Mutations in a minibinder against Pacificimonas phosphoglycolate phosphatase

Target, phosphoglycolate phosphatase from Pacificimonas: MPETPRPSVCFDLDGTLVDTAPDLAAAMNAVLDHFGRPHVETDRVRDMVGHGARRTIEKGLALTGGGSERMLDEGVPVFLDHYARNICVGSRPWPGVEAALDALAEDALLSVCTNKPAALARDLIQALGWAPRFAAILGADSLDVKKPDPRHLTETIVGAGGDPRRAVYVGDSSVDSRAAAAARIPFILFRPGYLDCPAEELETAAVIDRFDELRPALHVAAPSIWSTSGAPT

Starting minibinder, 85 residues: SNVDELEPIFRHLFRQMRQQPDNDPEEIEAGEREFERILNDPDLTDEEKARELERLFRRMRRLLRRYQRRRRRRLRRRRRRRRRR

The site lay near the target's C-terminus. It included an acidic stretch (E200, E201, E203), a short strand (A206 to I208), a helix bearing E213, P216, A217, H219 and V220, and a loop containing P223, T228 and S229. The binder faced it with helices 1 and 3. Below, residues numbered up to 85 belong to the binder and higher numbers to the target. All structures and binding effects came from computation rather than experiment.

Introduced into the starting binder, R to M at position 61 was a large improvement in predicted binding. On helix 3, R61 had hydrogen-bonded to the backbone of V220 and A221 and touched P223, whereas M61 lay against V220 and P223. This nonpolar patch probably suited an uncharged side chain better. The candidate became the current lead.

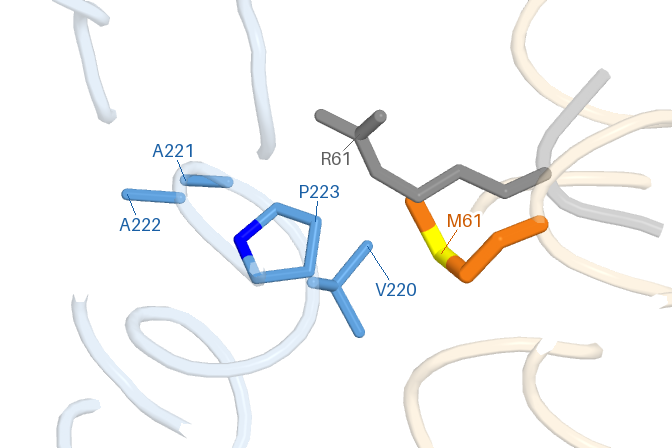
R to M at position 61, with the old side chain gray, the new one orange and target residues V220 to P223 blue. Only one of the repeated predictions is pictured each time, with dashes for its possible hydrogen bonds; a bond that most other predictions lack is treated as absent in the text.

With Q to N at position 16, affinity was expected to stay put, and the mutation was not kept. The shorter amide on helix 1 still touched A206 but lost the hydrogen bond to the V207 backbone, suggesting that this bond added little.

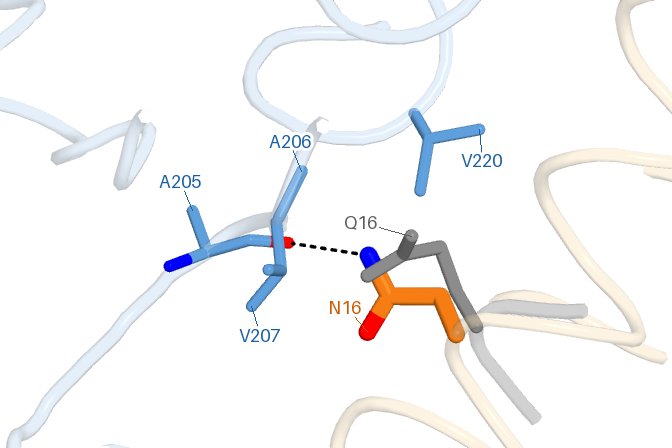
Q to N at position 16, beside target A206 and V207.

E to R at position 54 tied with the current lead in predicted binding and was set aside. Both side chains reached from helix 3 to T228, and arginine's added hydrogen bond to that backbone brought no evident benefit.

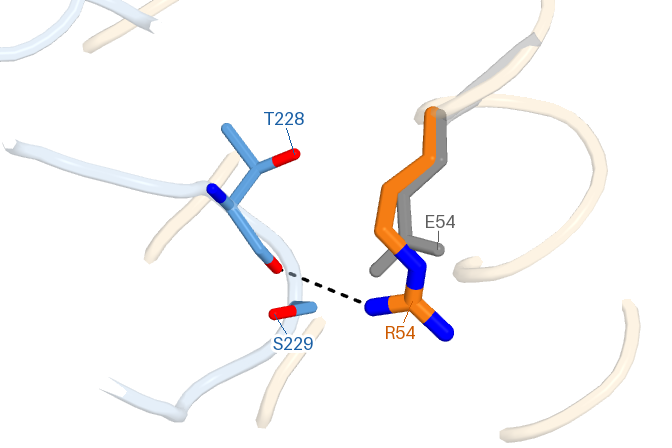
E to R at position 54, beside target T228 and S229.

Next examined were L to S at position 13, F to T at position 57 and R to K at position 79. Together they greatly diminished predicted binding and were discarded. L13 had rested on V220 and F57 on P223 and T228, while R79 only grazed E201. The candidate could not be placed reliably on the target. Losing two large hydrophobic side chains was a plausible cause, though no mutation was tested alone.

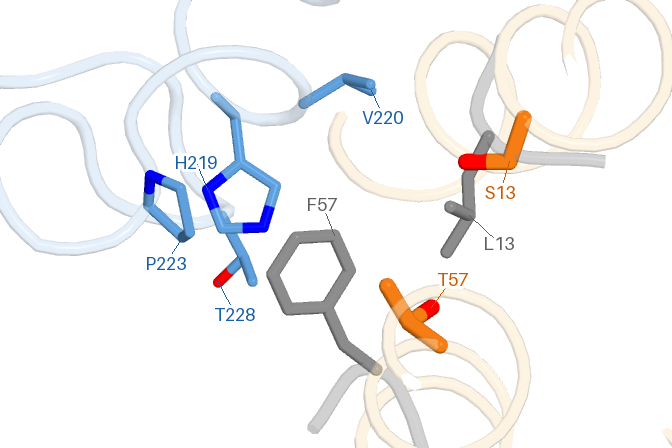
L to S at position 13 and F to T at position 57, near target V220, P223 and T228.

When the binder carried R to K at position 15, Q to N at position 16 and L to I at position 75, its predicted affinity rose. K15 kept the salt bridge to E213 and added one to D209, despite the like charge of R191 nearby. N16 retained glutamine's contacts this time. Where L75 had skimmed E200, I75 sat against E201, L202 and E203, and Q68 gained a hydrogen bond to the T204 backbone. The credit could not be divided, although N16 alone had been neutral. All three mutations entered the current lead.

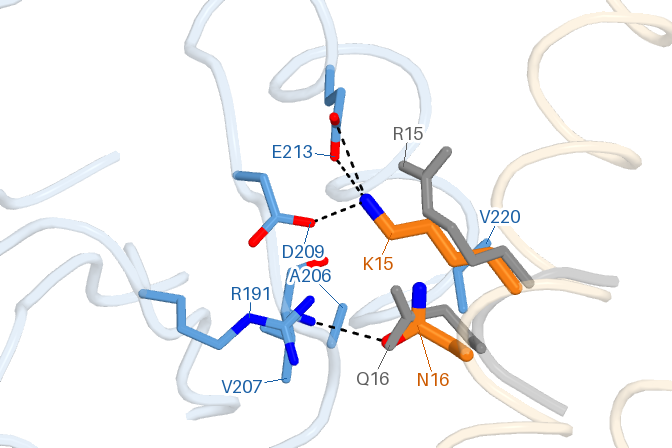
R to K at position 15 and Q to N at position 16, near target R191, V207, D209 and E213.

The combination of E to A at position 47, R to K at position 65 and I to K at position 75 sharply weakened predicted affinity and was dropped. Positions 47 and 65 had little or no target contact. K75 replaced isoleucine's packing with a hydrogen bond to the E201 backbone, Q68 lost its bond to A205, and a salt bridge to E203 passed from R79 to R72. The lost packing was a likely but unproven contributor.

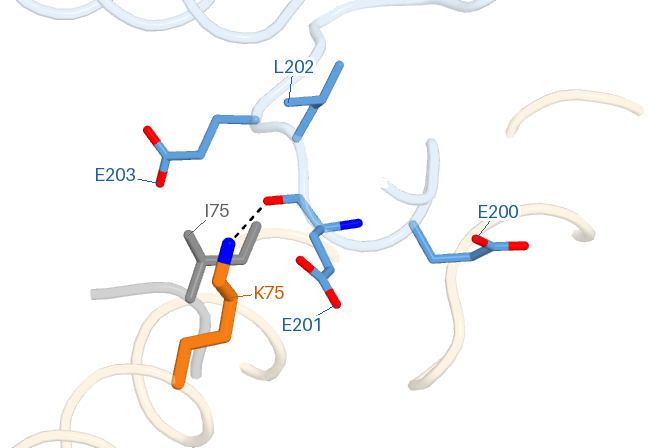
I to K at position 75, beside target E200 to E203.

Introduced into helix 1, H to F at position 12 was an improvement for predicted binding. Histidine had touched P216, A217 and V220, and phenylalanine also reached A206, V207, I208 and E213. Elsewhere, R71 gained a hydrogen bond to T204. The largely nonpolar surface between strand and helix probably preferred a more hydrophobic occupant. This candidate became the current lead.

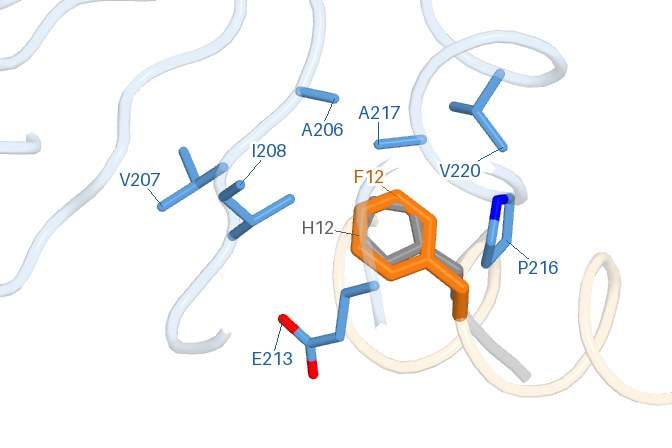
H to F at position 12, among target A206 to I208, P216, A217 and V220.

With I to Q at position 9, affinity was expected to decrease, so isoleucine stayed. Both side chains on helix 1 met P216 and H219, suggesting that a polar amide was a poorer match there despite similar contacts.

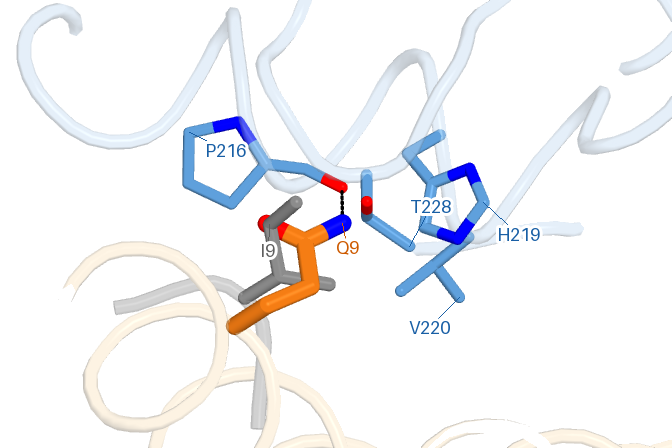
I to Q at position 9, beside target P216 and H219.

E to R at position 54, compared now with the updated lead, gave another predicted tie and was not adopted. Glutamate had brushed T228 and S229, and arginine's closer contact with S229 apparently added little.

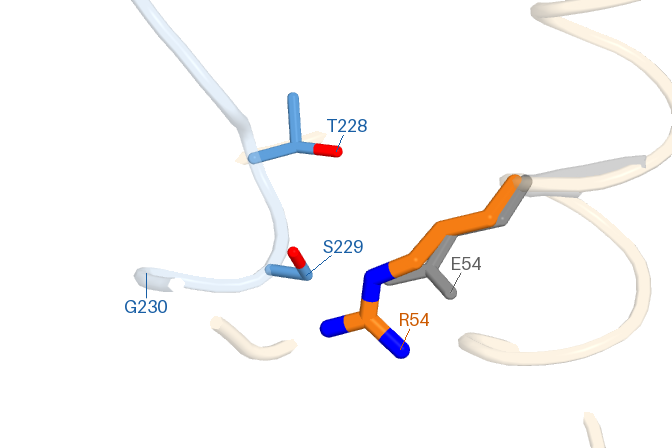
E to R at position 54, beside target T228 to G230.

M to H at position 61 was examined next. Modelled binding was essentially unaffected, and methionine stayed. Histidine preserved the contacts with V220 and P223 and hydrogen-bonded to the V220 backbone. The earlier gain here thus seemed to reflect replacing arginine with a largely uncharged residue, rather than anything unique to methionine.

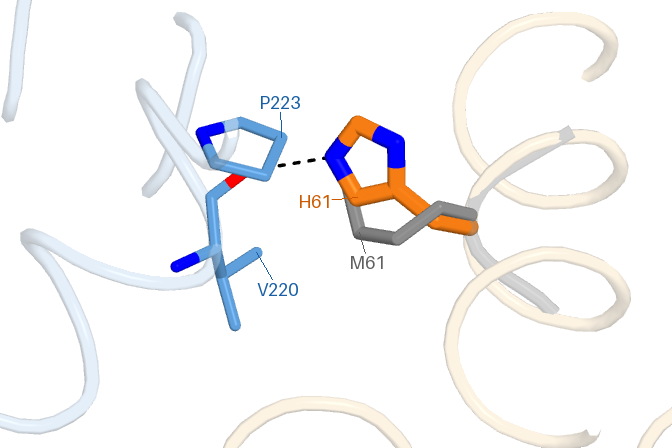
M to H at position 61, beside target V220 and P223.

When the binder carried F to V at position 12, N to Y at position 16 and F to I at position 57, its predicted affinity held steady. V12 no longer reached the strand or V220, and I57 lost P223. Y16, however, lay along T204 to V207 and hydrogen-bonded to T204, while Q68 lost its bonds to that stretch. Gains and losses may have cancelled. None of the three was kept.

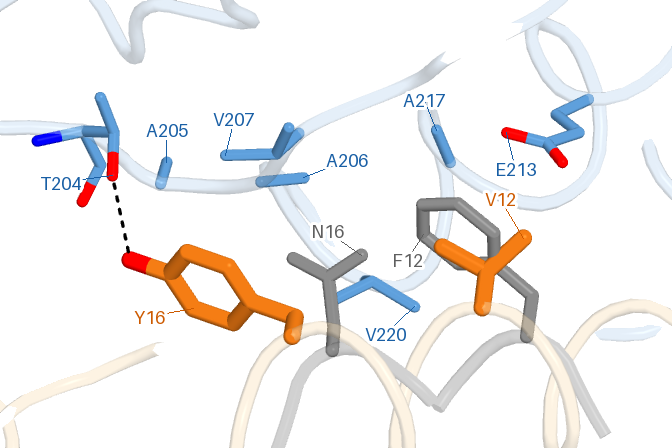
F to V at position 12 and N to Y at position 16, near target T204 to V207 and A217.

R to K at position 76 left computed affinity about as it was and was not adopted. Lysine gave up the salt bridge from helix 3 to E203, which therefore appeared dispensable.

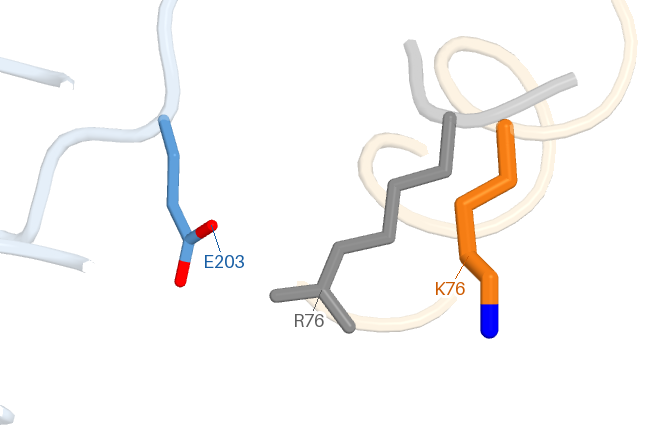
R to K at position 76, beside target E203.

Introduced into the current lead, E to T at position 54 was neutral for predicted binding and was not retained. Threonine made no lasting target contact, but glutamate's contacts with T228 and S229 had been marginal anyway.

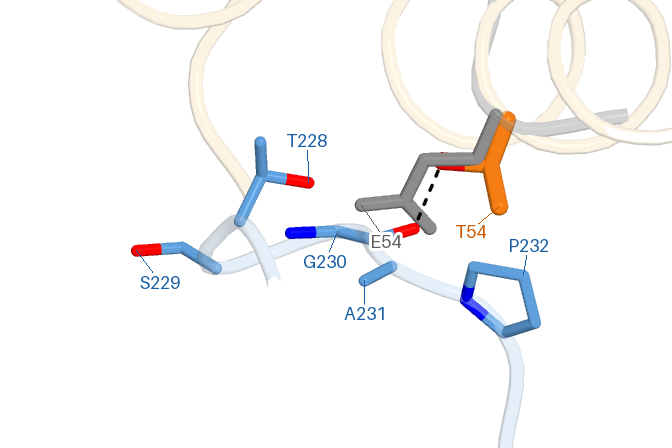
E to T at position 54, near target T228 to P232.

With R to L at position 71, affinity was expected to stay level, and arginine remained. R71 on helix 3 had hydrogen-bonded to T204 and the backbone of A199, E200 and L202, whereas leucine only grazed E200 and L202. The contacts did not explain why this loss was tolerated.

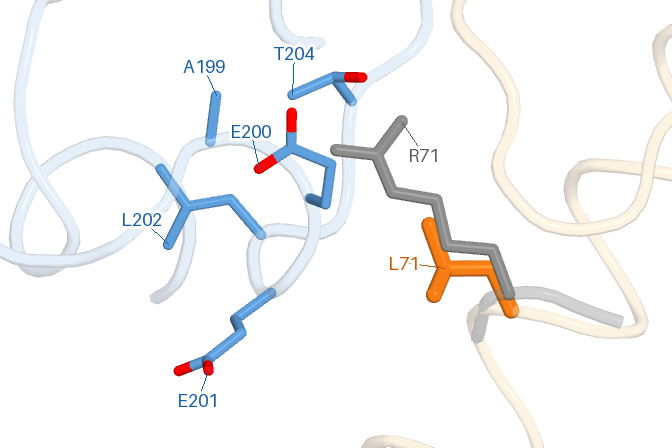
R to L at position 71, beside target A199 to L202 and T204.

S to Q at position 1 drew level with the current lead in predicted binding and was set aside. A backbone-to-backbone hydrogen bond with S229 gave way to a faint contact, perhaps at little cost because chain ends tend to be mobile.

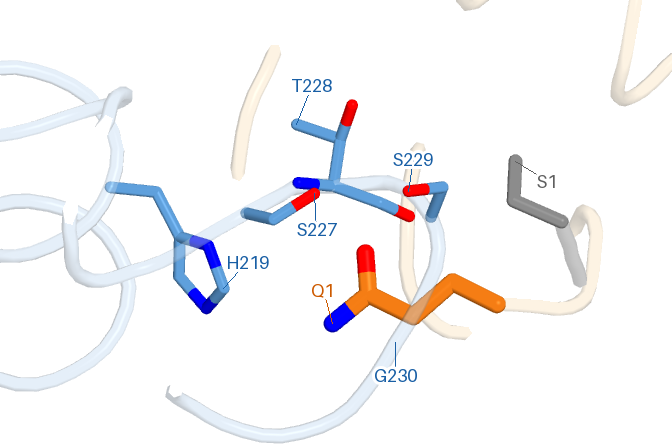
S to Q at position 1, near target S227 to G230.

The next candidate, I to G at position 9, greatly diminished modelled binding and was rejected. Glycine lost H219 and scarcely reached P216. As with glutamine, the loss of a hydrophobic side chain was a likely cause, and glycine may also have loosened helix 1.

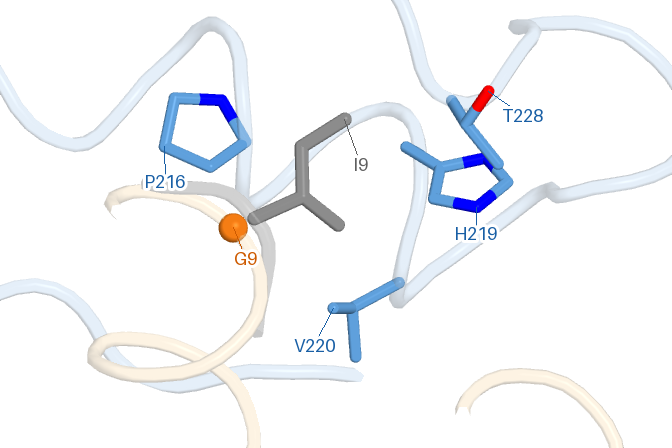
I to G at position 9, beside target P216 and H219.

When the binder carried F to M at position 12, its predicted affinity held steady, and phenylalanine stayed. Methionine lost the strand but still covered E213, P216, A217 and V220. Hydrophobic contact with the target helix thus seemed more important than an aromatic ring.

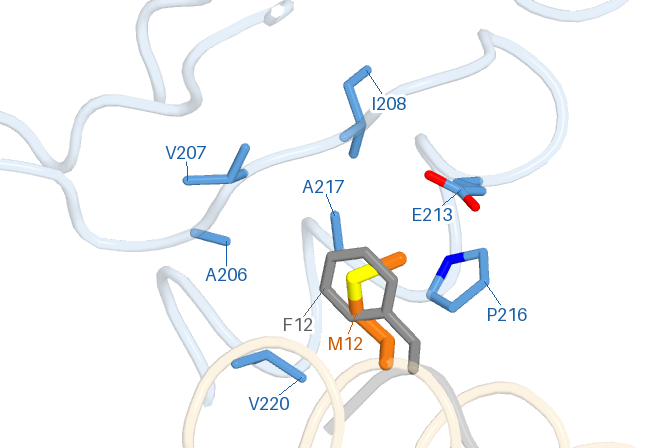
F to M at position 12, among target A206 to I208, P216, A217 and V220.

S to N at position 1 left predicted affinity much the same and was not kept. Like glutamine, asparagine lost the backbone hydrogen bond to S229 without evident penalty.

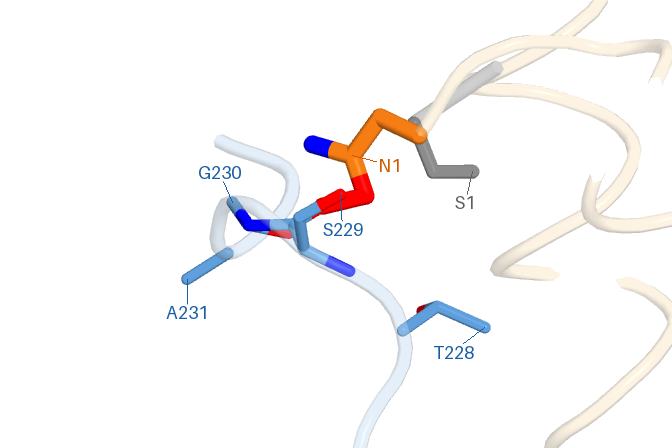
S to N at position 1, near target T228 to A231.

The best design overall was the seventh candidate, which carried F12, K15, N16, M61 and I75. Its interface was modelled with confidence, and its predicted binding was far better than that of the starting binder.

Final sequence: SNVDELEPIFRFLFKNMRQQPDNDPEEIEAGEREFERILNDPDLTDEEKARELERLFRRMMRLLRRYQRRRRRRIRRRRRRRRRR

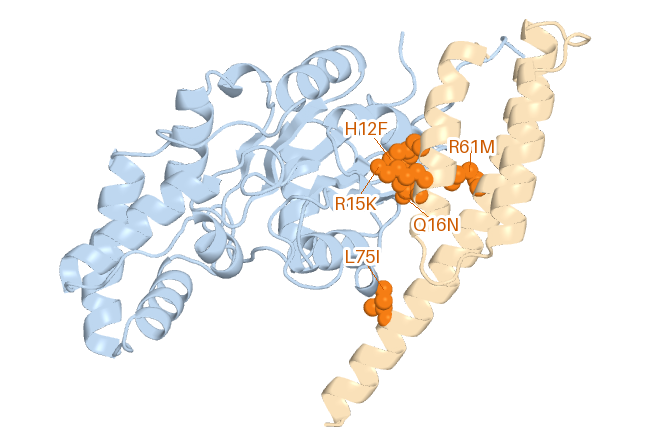
The final complex, with the target pale blue, the binder pale orange and side chains that differ from the start as orange spheres.

The predictions favored hydrophobic coverage of the target from P216 to P223. This meant isoleucine at binder position 9, phenylalanine or methionine at 12, and methionine or histidine at 61. Combined mutations gave less direct support for keeping large nonpolar residues at 13 and 57, lysine at 15 facing D209 and E213, and isoleucine at 75 against E201 to E203. Positions 1, 16, 54, 71 and 76 tolerated the substitutions tried, even when polar contacts were lost. The predictions argued against glutamine or glycine at 9, histidine at 12 and arginine at 61, and more tentatively against small polar residues at 13 and 57 or lysine at 75.